# Reworking a Minibinder Surface Against a NifU Family Protein

The target is the SUF system NifU family Fe-S cluster assembly protein from Actinomycetota.

Target sequence: MALDEIYKETILDHYKNPRNKRELPGAELSCSRNNPLCGDEITVFVHEEDDKVAGVTFLGQGCSISQSSASMMTEAVTGKSVQDTERLIGEFRGMMAGDAEPDEDEFGELVALKGVVKYPIRVKCAVLAWDVLQEALSGGDGKAAGTAAH

Starting minibinder, the first baseline: PSREERIDEIWSREERRVKEAGDLEAAMSVFFDHVFNDEAMDAAVDSPEAFEALDRRIEEAIQ

Every structure and every binding outcome below is computed rather than measured, so even the most plausible effect remains a prediction.

## E15H/F32T

The first candidate makes two replacements in the binder, E15H on helix 1 and F32T on helix 2. It is predicted to bind worse than the starting design, which stays the baseline.

In the baseline, the binder's E15 lies against C63 and S64 of the target, hydrogen-bonds to both the backbone and the side chain of S64, and forms a salt bridge with the target's R122. F32 covers the target's I11 and L12. The model gives no reliable picture of either new side chain. A likely reason for the loss is that histidine lacks glutamate's full negative charge, which suits R122, but F32T changes at the same time and the two effects cannot be separated.

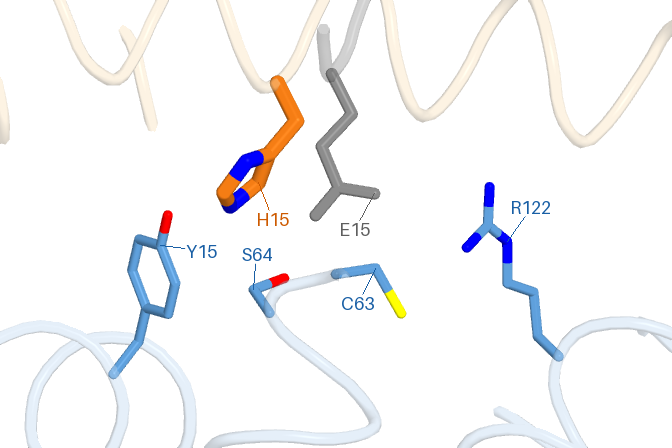
Close-up of E15H, with the old side chain in gray, the new one in orange and the target's Y15, C63, S64 and R122 in blue. In every panel, a dashed line is a polar contact in that particular model; the text follows the consensus of the predictions, so the two can differ.

## W11M

This candidate carries a single replacement, W11M, in the middle of helix 1. It is predicted to bind much worse, and the baseline is unchanged.

The binder's W11 rests on three target residues at once: I65, Y119 and R122. Where M11 would settle is uncertain in the model, so the lost contacts cannot be listed one by one. Methionine is also hydrophobic, but it is narrower and not aromatic. The probable cost is the broad, flat ring surface that tryptophan offers to this mixed patch. Because nothing else changes, the effect belongs to position 11.

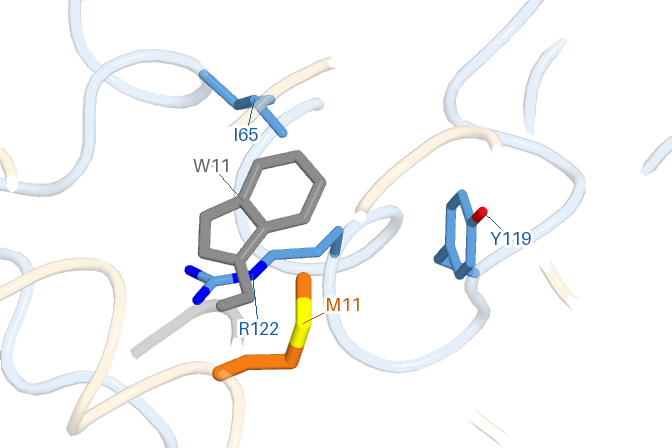
Close-up of W11M beside the target's I65, Y119 and R122.

## W11F/K19E

Here W11F keeps an aromatic ring at position 11, while K19E reverses a charge near the end of helix 1. The pair is predicted to bind worse, and the baseline stands.

W11 makes the same three contacts as before, with I65, Y119 and R122. The side chain of K19 hydrogen-bonds to the backbone of the target's G62. Neither replacement has a dependable modelled position. Phenylalanine is smaller than tryptophan, so reduced coverage of the patch is a reasonable inference. The loss of lysine at position 19 may contribute too, and this candidate cannot divide the blame.

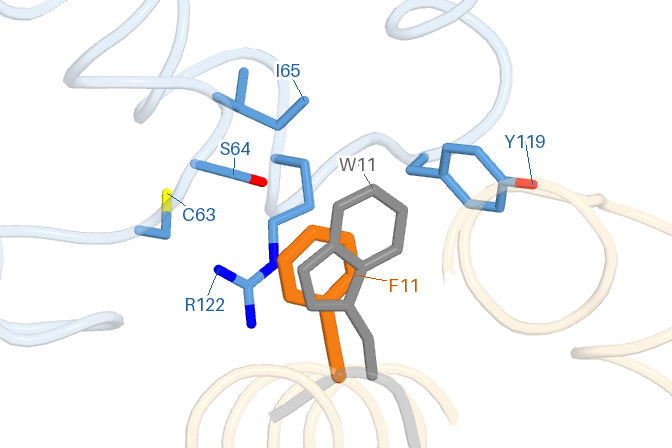
Close-up of W11F with the target's C63, S64, I65, Y119 and R122.

## E15V

Position 15 is now changed alone, from glutamate to valine. The candidate is predicted to bind much worse, so the baseline does not move.

E15 brings the target's S64 two hydrogen bonds and its R122 a salt bridge. The model does not place V15 with confidence, but the chemistry is plain: valine has no charge and no polar group in its side chain, so it can make none of those interactions. That is the likeliest explanation, and with no second edit the result points squarely at E15.

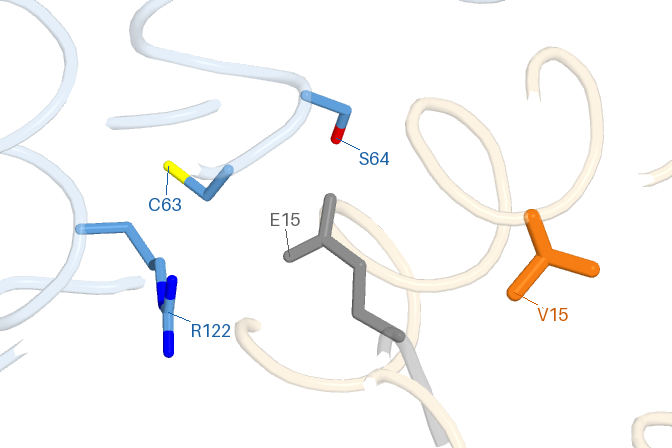
Close-up of E15V, laid onto the earlier design's pose, with the target's C63, S64 and R122.

## F32Y/V35D

Both replacements fall on helix 2: F32Y adds a hydroxyl group to an aromatic ring, and V35D exchanges a small hydrophobic side chain for a charged one. The candidate is predicted to bind much worse, and it is not carried forward.

F32 sits on the target's I11 and L12, while V35 makes only a marginal contact with Y119. The new side chains have no trustworthy placement. Added polarity on a largely hydrophobic stretch of the interface is a fair suspicion, though the pair does not show which position matters more.

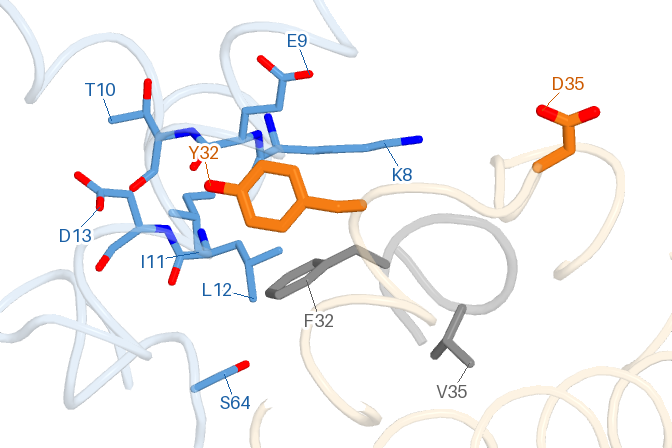
Close-up of F32Y/V35D, laid onto the earlier design's pose, with target residues K8 to D13 and S64.

## D8N

A single replacement on helix 1, D8N, trades a negative charge for a neutral amide of nearly the same size. This candidate is predicted to bind better, and it becomes the new baseline.

D8 touches the target's I121 and forms a salt bridge with R122. N8 keeps the contact with I121 and hydrogen-bonds to R122 instead. Elsewhere, E15 loses its modelled salt bridge with R122. On paper the interface has given up charge pairing, so the contacts do not explain the gain. What they do show is that asparagine can stay engaged with both target residues without carrying a charge.

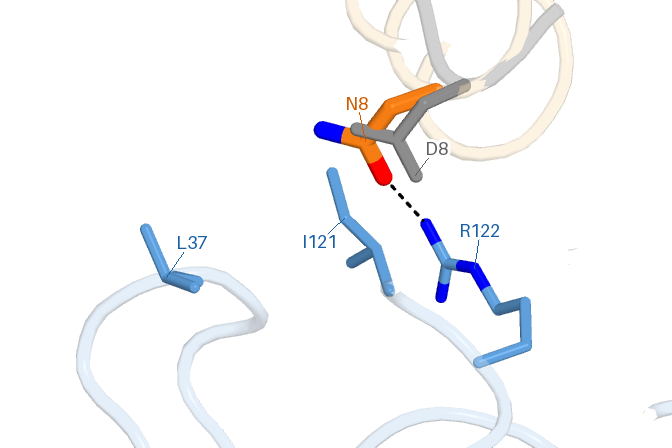
Close-up of D8N with the target's L37, I121 and R122.

## F32L/H34S

This candidate returns to helix 2 with F32L, which swaps an aromatic side chain for a smaller branched one, and H34S. It is predicted to bind better than the D8N design and replaces it as the baseline.

In that baseline F32 reaches the target's K8, I11, L12 and S64; L32 keeps only I11 and L12. Position 34 has no lasting contact with the target before or after. Nearby, E25 gains a contact with L12, while E15 loses its packing against S64. Leucine remains fully hydrophobic, which suits I11 and L12, but the contact list as a whole does not account for the improvement, nor can it be assigned to position 32 alone.

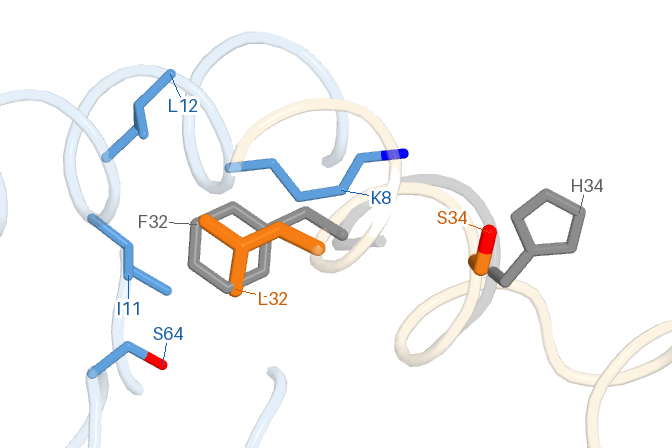
Close-up of F32L/H34S with the target's K8, I11, L12 and S64.

## S12E/D55M

S12E puts a larger, acidic side chain on helix 1, and D55M alters helix 4. The candidate is predicted to bind much worse, leaving the baseline in place.

S12 hydrogen-bonds to the target's R122, whereas D55 has no stable contact with the target. Neither new residue is modelled with confidence. By charge alone, glutamate near R122 looks attractive, which makes the result instructive. A plausible reading is that the site has room for serine but not for the bulkier glutamate, although D55M is part of the same candidate.

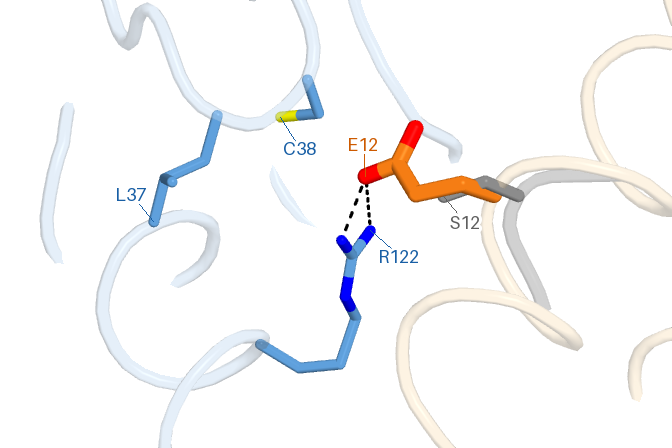
Close-up of S12E with the target's L37, C38 and R122.

## W11F/S12E

Two neighbors on helix 1 change together, W11F and S12E. The outcome is again predicted to be much worse binding, and the baseline holds.

W11 covers the target's I65, Y119 and R122, and S12 hydrogen-bonds to the same R122. The model cannot settle the new arrangement. The inference is that a smaller ring at 11 and a larger side chain at 12 disturb adjoining parts of one surface. Each replacement has now appeared in two unfavorable pairs, but neither has been tested by itself.

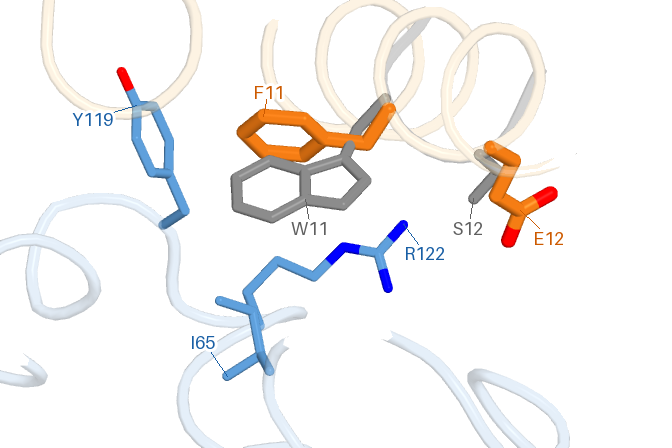
Close-up of W11F/S12E with the target's I65, Y119 and R122.

## E4Q/E15H

E4Q neutralizes an acid near the start of helix 1, and E15H returns, this time in a different background. The candidate is predicted to bind much worse and is set aside.

E4 touches the target's P120 and I121 and hydrogen-bonds to the backbone of I121; Q4 retains only P120. H15, by contrast, keeps its neighbor's place well: it still touches C63 and makes both hydrogen bonds to S64. Around them, E25 gains a salt bridge with K16 and L32 a contact with K8, while D23 loses a backbone hydrogen bond to K16, E25 its contact with L12, and F36 its contact with K8. The surviving contacts at 15 do not explain so large a drop. Removing two acidic side chains near the basic R122 may be part of it.

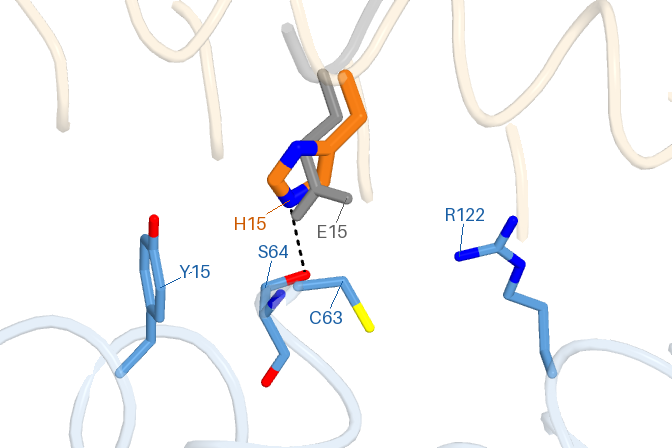
Close-up of E15H with the target's Y15, C63, S64 and R122.

## L32F

This candidate restores phenylalanine at position 32 and leaves everything else alone. It is predicted to bind much worse, and L32 remains in the baseline.

L32 packs against the target's I11 and L12. F32 keeps both and adds K8, and E25 gains a salt bridge with K16. In exchange, D23 loses its backbone hydrogen bond to K16 and E25 its contact with L12. More contact at the edited position evidently does not mean better predicted binding. The larger ring may fit less comfortably than leucine. With S34 present in both designs, the comparison isolates position 32.

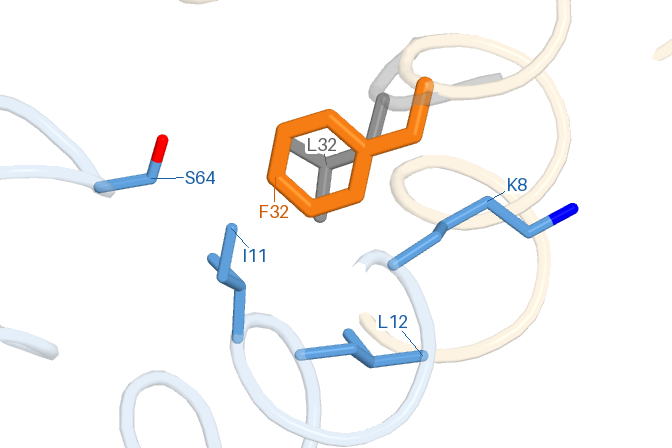
Close-up of L32F with the target's K8, I11, L12 and S64.

## E4D/L24A

E4D shortens an acidic side chain on helix 1, and L24A trims a hydrophobic one in the loop before helix 2. The candidate is predicted to bind better and becomes the baseline.

D4 still touches the target's P120 and I121, but the hydrogen bond that E4 makes to the backbone of I121 is gone. Position 24 has only a faint contact with K16 in either form. The gains lie elsewhere: E5 reaches I121, S29 hydrogen-bonds to K8, and L32 also meets K8. These may outweigh the lost hydrogen bond, though credit cannot be split between the two replacements.

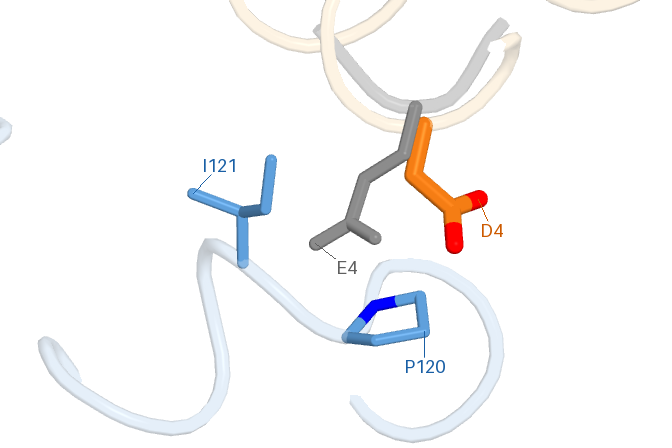
Close-up of E4D with the target's P120 and I121.

## D4H/A24M

The same two positions change again, to histidine at 4 and methionine at 24. This candidate is predicted to bind worse, and the baseline is kept.

H4 holds on to the target's P120 but not I121. M24 gains a contact with Y15, E25 a salt bridge with K16, M28 a contact with S64 and D33 one with K8. Against these gains, D23 loses its hydrogen bond and packing to Y15 and its backbone hydrogen bond to K16. The disturbance around D23 is a possible cause, but with both positions altered it stays an inference.

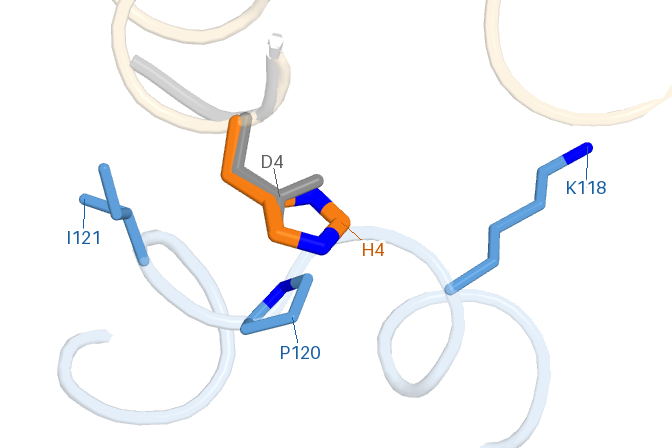
Close-up of D4H with the target's K118, P120 and I121.

## D23H

A lone replacement, D23H, alters the loop between helices 1 and 2. It is predicted to bind worse, so D23 stays.

In the baseline, D23 hydrogen-bonds to the target's Y15 and packs against it, forms a salt bridge with K16, and contributes a backbone hydrogen bond to K16. H23 preserves only the last of these, which does not depend on the side chain. The simplest explanation is charge: aspartate is negative and suits the lysine, while histidine cannot replace that attraction. No other edit clouds the comparison.

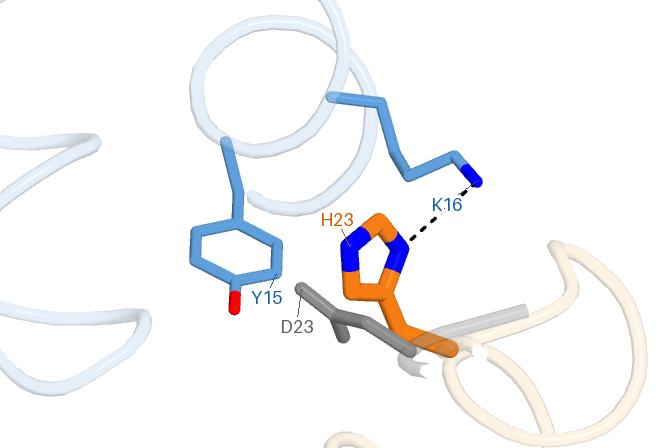
Close-up of D23H with the target's Y15 and K16.

## E15D/F36Y

E15D keeps the acid on helix 1 but shortens it, and F36Y adds a hydroxyl group to a ring on helix 2. The candidate is predicted to bind much worse, and the baseline remains.

E15 here touches the target's C63, makes two hydrogen bonds to S64, and has its salt bridge with R122 in place. F36 packs among I11, I65, G115 and V116. Neither replacement has a firm modelled position. The tyrosine hydroxyl is a likely burden in such hydrophobic surroundings, but the shorter acid at 15 could matter as much.

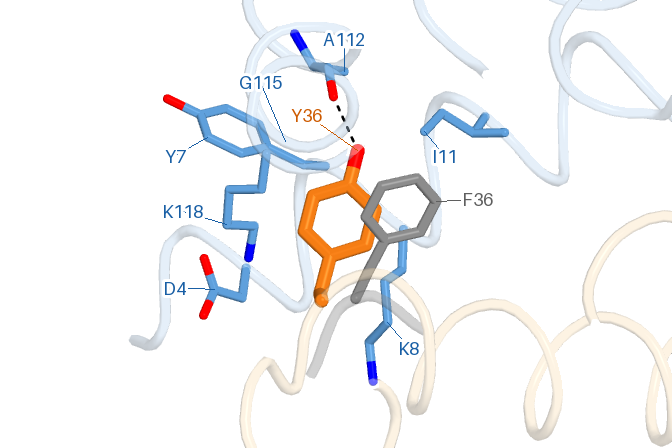
Close-up of F36Y with the target's D4, Y7, K8, I11, A112, G115 and K118.

## F36H/M41R

F36H places a polar ring on helix 2, and M41R introduces a positive charge on helix 3. The candidate is predicted to bind much worse and is not adopted.

F36 has the same hydrophobic neighbors on the target, I11, I65 and V116, along with G115. M41 makes only slight contact with Y119. The new side chains cannot be placed reliably. Histidine's polarity is a poor match for F36's surroundings and probably contributes, with the share due to M41R unknown.

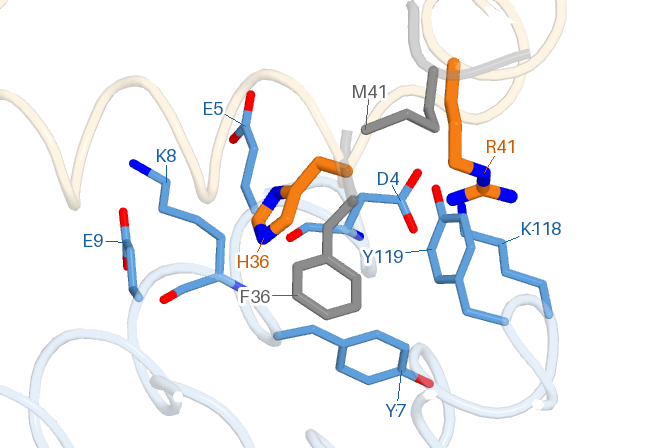
Close-up of F36H/M41R, laid onto the earlier design's pose, with the target's D4, E5, Y7, K8, E9, K118 and Y119.

## The final design

The best design overall combines E4D, D8N, L24A, F32L and H34S. It is predicted to bind much better than the starting minibinder.

Final sequence: PSRDERINEIWSREERRVKEAGDAEAAMSVFLDSVFNDEAMDAAVDSPEAFEALDRRIEEAIQ

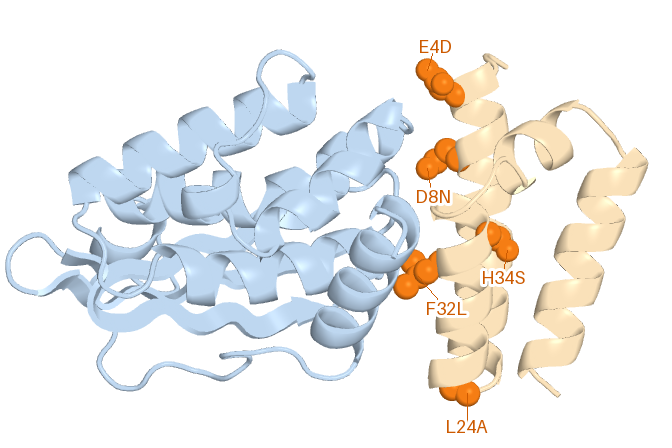
The whole final complex, with the target in pale blue, the binder in pale orange and the side chains that differ from the start shown as orange spheres.

## What this target wants from a binder

The predictions favor a binder whose first helix offers both a broad aromatic surface and well-placed polar groups. Tryptophan at 11 covers the target's I65, Y119 and R122; methionine alone is clearly unfavorable, and phenylalanine fares poorly in both pairs that contain it. Glutamate at 15 serves S64 and R122. Valine there is costly by itself, while histidine and aspartate appear only in unfavorable combinations.

Around R122, more negative charge is not automatically better. Asparagine is favored over aspartate at 8, and the small serine at 12 looks preferable to glutamate, though that replacement never appears alone. At 4, near P120 and I121, the short acid aspartate belongs to a favorable pair, whereas glutamine and histidine belong to unfavorable ones. K19, which reaches the backbone of G62, is worth keeping, on weaker evidence.

Helix 2 needs hydrophobic side chains of the right size. Leucine at 32 suits I11 and L12 better than phenylalanine does, and the polar threonine and tyrosine occur only in losing pairs. Phenylalanine at 36 suits the pocket formed by I11, I65, G115 and V116; tyrosine and histidine are best avoided there, with the caution that each was tested beside another change. In the loop, aspartate at 23 answers Y15 and K16, and histidine is a poor substitute.

The broader lesson is to match size and polarity as well as charge, and not to judge a replacement by its number of contacts. L32F gains a contact at its own position and is still predicted to bind much worse.